Researcher: The target is a STAS/SEC14 domain-containing protein from an Acidobacteriota bacterium. The site spans helices and loops, and the binder is a nanobody, numbered sequentially along its chain.

Target: MPCDVMVNKGCLLVVKIAGKLAKSELEVSQKVAADVIQREGRARVLILAQTFDGWEEGGNWGELSFMMKYDSQIERIAIVGKEKWEDELLAFTGQGMRTGQVKYFPSARVSPARTWVLE

Starting nanobody: QVQLVESGGGLVQAGGSLRLSCTASGRTSSILMVAWFRQAPGKERDRVSAIYLPDGSTWYHDSVKGRFTISRDNAKNTVYLQMNSLKPEDTAVYYCAAIVLLPGGRTPYRNYWGQGTQVTVSS

Predicted complex (target, then binder):
């Protein structure tokens, strides 16, 4: 499964994206995130993207209703991945455009990313 | 590519009103969301309001709800921020920014920013 979501303790969501990310796979993880936010009032997101290889074409990427509805409840997003995808994943997750913070970590730095996203 | 130009800033007394305009040119049919940000000296840039163009839904920061209204005129490729009941703490440089869909690109989105327009609210 190229996109997999694990709900950890409290409001932390761990999302693994591997290979080509499809919009439909993103939408599944967004439903899980919506349920966490509705239950906890807020969310923290750790994205594990060490084997991420881009986006599948043909999805409805123009659909942003999740972001419009839940942006202010997503306090932090940490992304762990390869340097080659840093700029693209920061843009994709809305660094600078969303109300919460987004930070990118090198592939080996999972523990620092988990620590930062939970602060 | 997309270019964004803000206008309508200026000096206004507390309690007054201003309307900011953000006019887009270029690949304007690919714009998904337009947001207004503001940055006061020594402060971080904060998102003030946003509009999602496909369905017209809007978002407002709590500090401006009831006073500011975001709207659009698709024929003019322009998004407006109507600012009423202005307070000295609204003083800032106001920026518009857009999320643009990139069909066939390496990533699905790209962000574009205007140059900013100064709003000064005197007591």
């Amino acid at each position: 499964m190229p996109c997999d979501v694990m709900v950890n303790k409290g409001c932390l969501l761990v999302v693994k994206i591997a290979g080509k990310l499809a919009k439909s796979e993103l939408e599944v993880s967004q439903k899980v995130a919506a349920d966490v936010i509705q239950r906890e009032g807020r969310a923290r997101v750790l994205i594990l993207a060490q084997t991420f290889d881009g986006w599948e074409e043909g999805g409805n990427w123009g659909e942003l209703s999740f972001m419009m509805k839940y942006d202010s409840q997503i306090e932090r997003i940490a992304i762990v991945g390869k340097e080659k995808w840093e700029d693209e994943l920061l843009a994709f997750t809305g660094q600078g455009m969303r109300t919460g913070q987004v930070k990118y970590f090198p592939s080996a730095r999972v523990s620092p990313a988990r620590t930062w996203v939970l602060e | 590519q997309v270019q964004l130009v803000e206008s309508g800033g200026g000096l206004v007394q507390a309690g007054g009103s201003l309307r900011l305009s953000c006019t887009a040119s270029g690949r304007t049919s690919s714009i998904l969301m337009v947001a207004w940000f503001r940055q006061a000296p020594g402060k971080e840039r904060d998102r003030v309001s946003a509009i999602y163009l496909p369905d017209g839904s809007t978002w407002y920061h709590d500090s401006v709800k009831g006073r500011f209204t975001i709207s659009r005129d698709n024929a003019k490729n322009t998004v407006y921020l109507q600012m009423n009941s202005l307070k000295p703490e609204d003083t800032a440089v106001y920026y518009c920014a857009a999320i643009v869909l990139l069909p066939g690109g390496r990533t699905p989105y790209r962000n574009y920013w205007g140059q900013g327009t100064q709003v000064t609210v005197s007591s």

Modeller: All structures and binding changes here are model predictions, not observations. Each trial is compared with its parent, the best design so far.

Researcher: The first trial puts valine in place of the binder's Leu32 and arginine in place of Pro108. Leu32 touches the target's Gly62 and Leu64, and Pro108 its Trp55, Trp61 and Phe92. Does binding hold, rise or fall?

Modeller: It is predicted to fall sharply, so the parent stays. Val32 keeps only Leu64, and Arg108 leaves the aromatic rings, just grazing Glu88. A long, charged side chain probably suits that patch poorly, though either mutation could contribute.

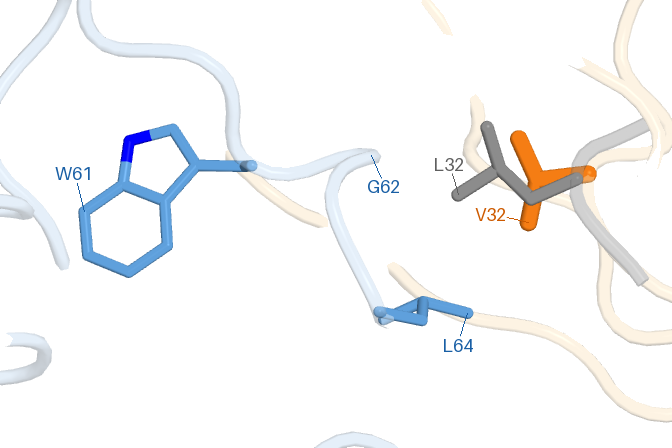
Valine in place of Leu32 near target Trp61, Gly62 and Leu64, with the old side chain gray, the new one orange and target residues blue. These views use one predicted model apiece and draw its polar contacts as dashes; the text follows the consensus of the predictions, so the two can differ.

Researcher: Take threonine in place of Arg106 and valine in place of Thr107. Arg106 reaches the target's Lys84 backbone, Trp85 and Glu88, while Thr107 lies against Trp55 and Glu88. Does this bind less well?

Modeller: No, it is predicted to bind better and becomes the parent. Thr106 gives up arginine's contacts and only brushes Trp55, while Val107 keeps the same neighbours. Trading a hydroxyl for a methyl may suit Trp55's ring, but this trial cannot separate the mutations.

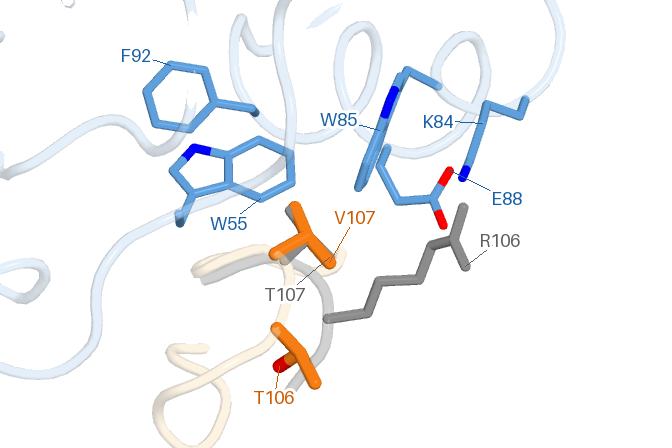
Threonine in place of Arg106 and valine in place of Thr107, with target Trp55, Lys84, Trp85, Glu88 and Phe92.

Researcher: Gly105 in CDR3 skims the target's Trp55 and Glu57. Is leucine in its place worth it?

Modeller: Probably not; binding is predicted to fall. Leu105 rests on Glu57, a poor partner for a greasy side chain, and the loop may need glycine's flexibility.

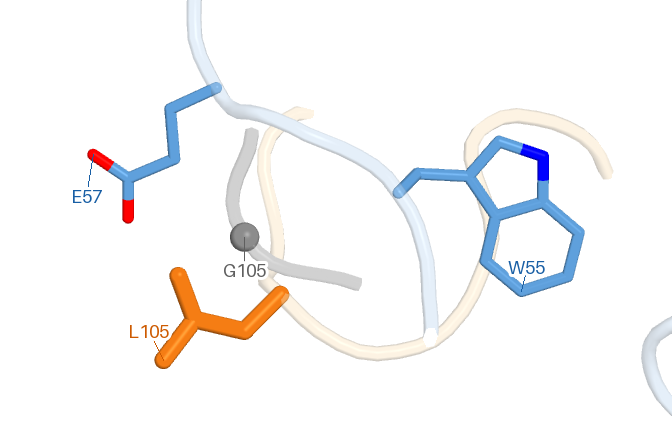
Leucine in place of Gly105, with target Trp55 and Glu57.

Researcher: Ala50 in CDR2 hardly reaches the target's Met68. Is tryptophan in its place likely to hurt?

Modeller: No, it is predicted to help, and it carries forward. Trp50 lies against the target's Met67, Met68 and Asp71, and the binder's Arg47 gains a hydrogen bond to Thr99. Some nearby packing goes, but the broad ring probably fills space that alanine leaves empty beside the methionines.

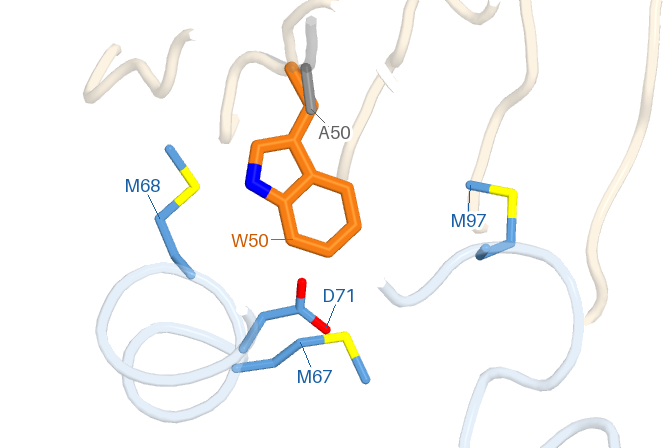
Tryptophan in place of Ala50, with target Met67, Met68, Asp71 and Met97.

Researcher: Asn111 rests on the target's Met97. Does valine in its place make a stronger or weaker candidate?

Modeller: Weaker, by the prediction, so it is dropped. Val111 still touches Met97, and the contacts don't explain the loss.

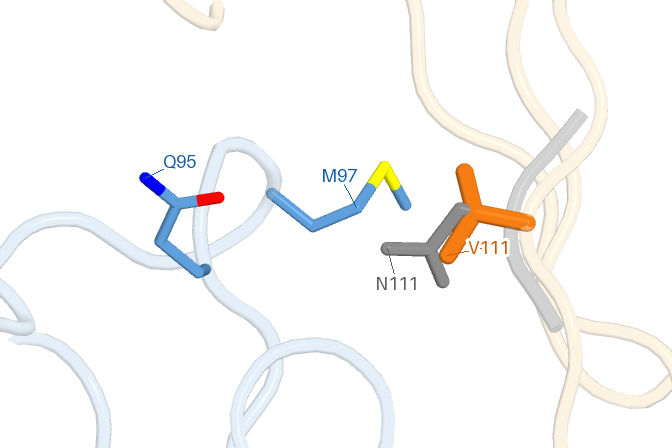
Valine in place of Asn111, with target Gln95 and Met97.

Researcher: Consider asparagine in place of Gly104, which grazes the target's Glu57, and lysine in place of Tyr109. That tyrosine touches Trp61, Leu64 and Phe92 and hydrogen-bonds to Trp61's backbone. How does this compare with the parent?

Modeller: Its predicted binding falls short. Asn104 has no lasting contact, and Lys109 keeps Leu64 and Phe92 but loses Trp61. Lysine may be a poor substitute for a ring here, though losing glycine could also matter.

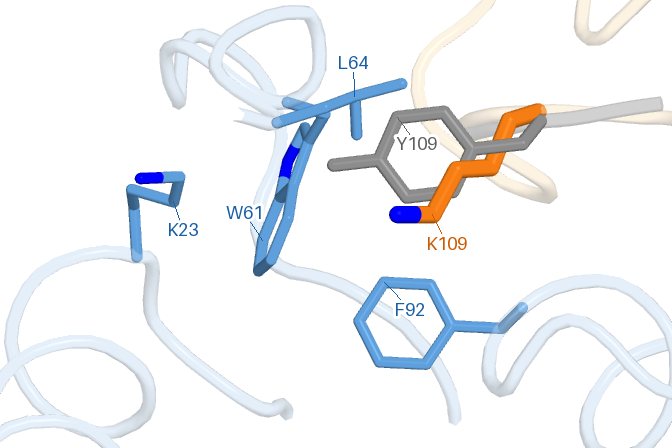
Lysine in place of Tyr109, with target Lys23, Trp61, Leu64 and Phe92.

Researcher: Now take glutamine in place of Leu32 and methionine in place of Leu101. Both leucines touch the target's Gly62; Leu32 also meets Leu64, and Leu101 meets Trp61. Does this bind less well?

Modeller: Yes, according to the model, so both leucines stay. Each replacement keeps only Gly62. The lost hydrophobic packing is a plausible cause, though neither mutation is isolated.

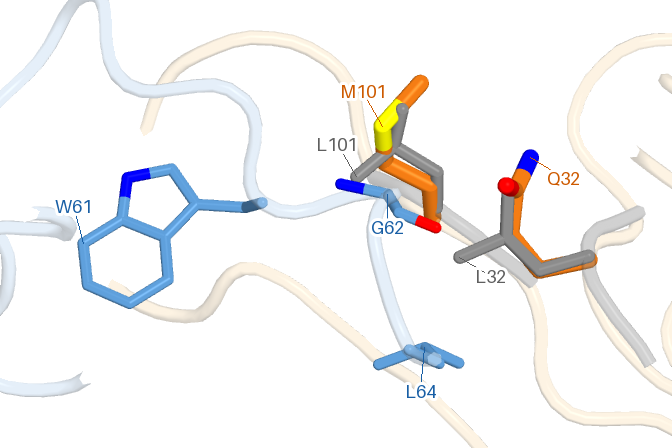
Glutamine in place of Leu32 and methionine in place of Leu101, with target Trp61, Gly62 and Leu64.

Researcher: Is phenylalanine in place of Tyr109 worth it? It removes just the hydroxyl from the residue bonded to the target's Trp61 backbone.

Modeller: Probably not; weaker binding is expected. Phe109 still meets Trp61, Leu64 and Phe92, but the hydrogen bond disappears. That suggests the hydroxyl contributes beyond the ring's packing.

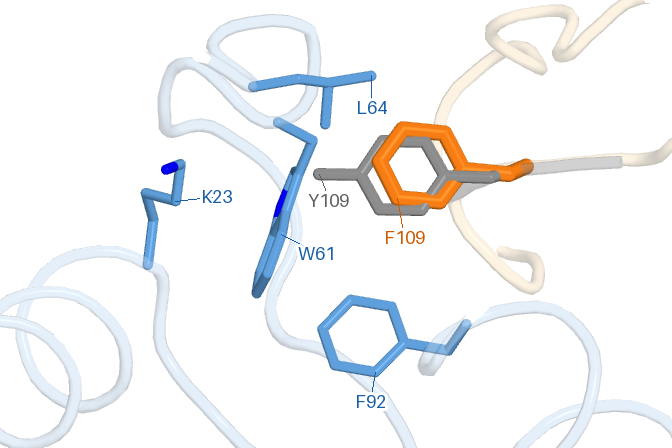
Phenylalanine in place of Tyr109, with target Lys23, Trp61, Leu64 and Phe92.

Researcher: Would alanine in place of Trp50, with arginine in place of Tyr109, hurt? Trp50 covers the target's Met67, Met68 and Asp71, and Tyr109 its Trp61, Leu64 and Phe92.

Modeller: Yes, the prediction is that it hurts, and the parent stays. Ala50 scarcely reaches Met68. Arg109 hydrogen-bonds to the Trp61 and Phe92 backbones but no longer packs against Trp61. Those bonds apparently cannot make up for removing both rings.

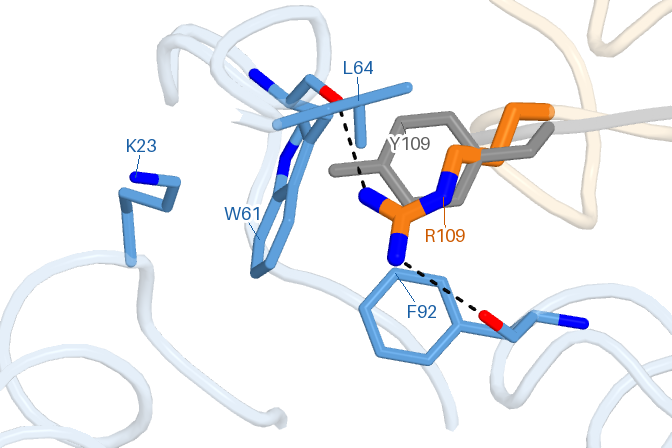
Arginine in place of Tyr109, with target Lys23, Trp61, Leu64 and Phe92.

Researcher: Ala35 lightly touches the target's Met97. Is the candidate stronger or weaker with aspartate in its place?

Modeller: Weaker in the model, so alanine stays. Asp35 makes no stable contact, and the binder's Trp50 loses Met67. A charge is probably unwelcome so close to this hydrophobic packing.

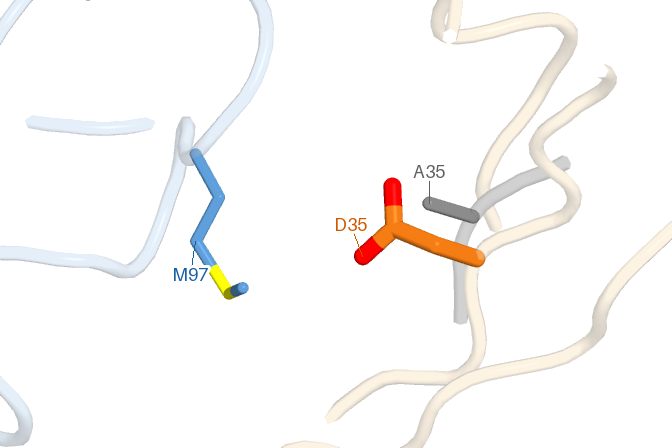
Aspartate in place of Ala35, with target Met97.

Researcher: Thr106 only brushes the target's Trp55. With arginine in its place, does binding match, exceed or trail the parent's?

Modeller: It is predicted to exceed it, making this the new parent. Arg106 regains the hydrogen bond to Lys84's backbone, packing on Trp85 and the salt bridge with Glu88, which likely explains the gain. The binder's Tyr109 also leaves Trp61 and bonds to Phe92's backbone. In hindsight, the earlier paired gain probably came from Val107.

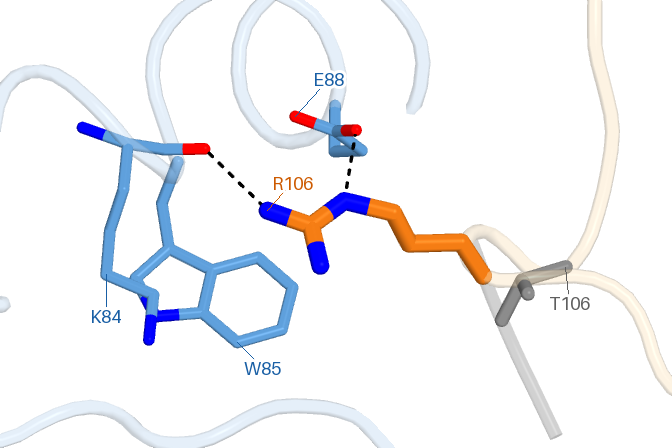
Arginine in place of Thr106, with target Lys84, Trp85 and Glu88.

Researcher: Take threonine in place of Tyr52 and histidine in place of Arg106. Tyr52 bonds to the target's Gly62 and Leu64 backbones and touches Leu64, Ser65 and Met68; Arg106 holds Lys84, Trp85 and Glu88. Does this bind less well?

Modeller: Yes, far less well in the prediction, and it is dropped. Thr52 keeps only Met68, and His106 merely grazes Trp55. Both seem too short to reach their predecessors' polar partners, though their shares of the loss are unknown.

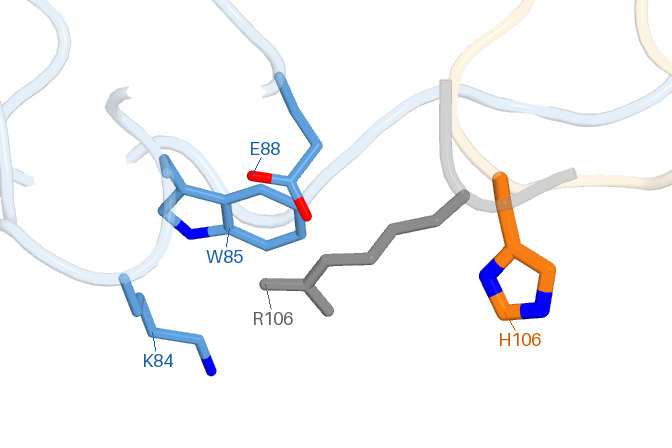
Histidine in place of Arg106, with target Lys84, Trp85 and Glu88.

Researcher: Is alanine in place of Trp50 worth it with glutamine in place of Tyr109? Trp50 now spans the target's Met67, Met68, Asp71 and Met97, while Tyr109 meets Leu64 and Phe92.

Modeller: Probably not; a drop in binding is predicted. Ala50 hardly meets Met68, and Gln109 only skims Trp61, Leu64, Ala91 and Phe92. Both positions lose close packing, so either could be responsible.

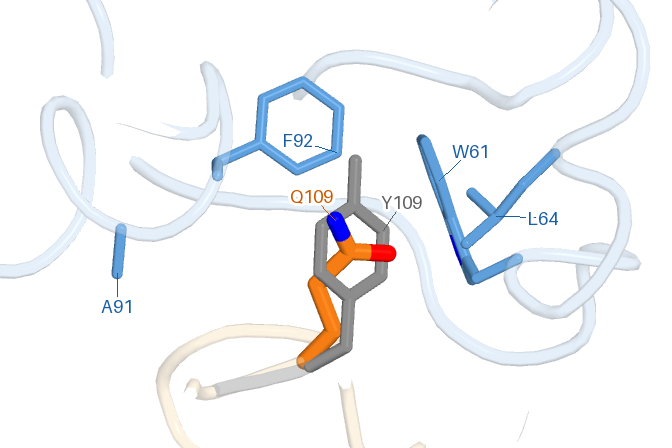
Glutamine in place of Tyr109, with target Trp61, Leu64, Ala91 and Phe92.

Researcher: Would threonine in place of both Val107 and Tyr109 hurt? Val107 touches the target's Trp55, Glu88 and Phe92, and Tyr109 its Leu64 and Phe92.

Modeller: Yes, it is expected to, so the parent stays. Thr107 loses Phe92, and Thr109 only grazes Trp61. Together, these small polar residues probably leave Phe92 poorly covered.

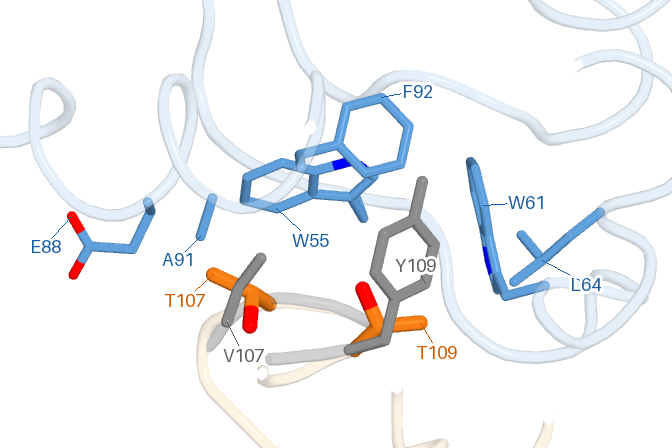
Threonine in place of Val107 and Tyr109, with target Trp55, Trp61, Leu64, Glu88, Ala91 and Phe92.

Researcher: And arginine in place of Val107, which sits against the target's Trp55, Glu88 and Phe92: stronger or weaker?

Modeller: Weaker, the model suggests. Arg107 keeps only Glu88, and the binder's Arg106 loses its Lys84 bond and its packing. The added arginine seems to abandon the aromatic rings while unsettling its neighbour.

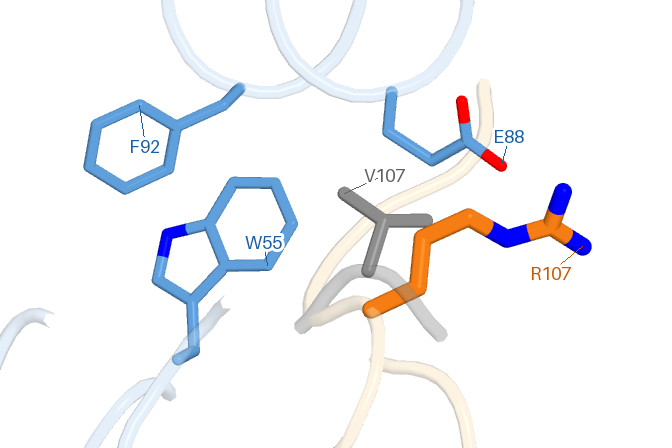
Arginine in place of Val107, with target Trp55, Glu88 and Phe92.

Researcher: Which design is best overall?

Modeller: The one with tryptophan in place of Ala50 and valine in place of Thr107, with Arg106 restored. It is predicted to bind far better than the start, with a confidently modelled interface.

Final nanobody: QVQLVESGGGLVQAGGSLRLSCTASGRTSSILMVAWFRQAPGKERDRVSWIYLPDGSTWYHDSVKGRFTISRDNAKNTVYLQMNSLKPEDTAVYYCAAIVLLPGGRVPYRNYWGQGTQVTVSS

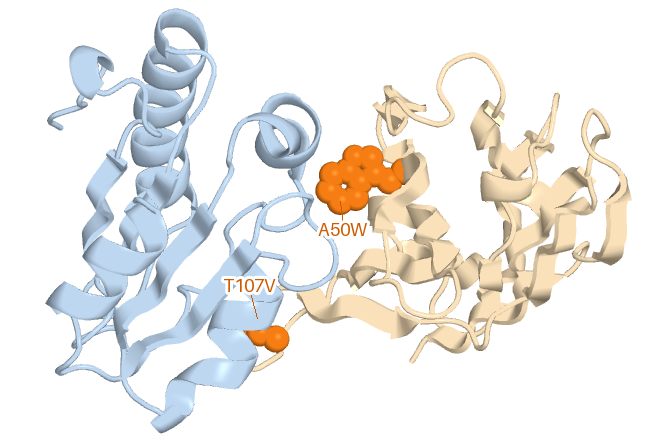
The final complex, with the target pale blue, the binder pale orange and side chains that differ from the start as orange spheres.

Researcher: What does this target want from a binder?

Modeller: The predictions favor a broad aromatic at binder position 50, against the target's methionines, and tyrosine at 109, offering both a ring and a hydroxyl. They favor a compact hydrophobic residue at 107, beside Trp55 and Phe92, and arginine at 106 to reach Glu88. Tyr52, Pro108, Leu32 and Leu101 look worth keeping, although they are changed only in pairs. The binder's Arg47 also forms a salt bridge with Asp71, and its Phe37, Ile99 and Trp113 help enclose Met97.

The predictions disfavor charge at 35 or 107, leucine at 105, valine at 111, and trading the interface's aromatic rings for small or polar side chains.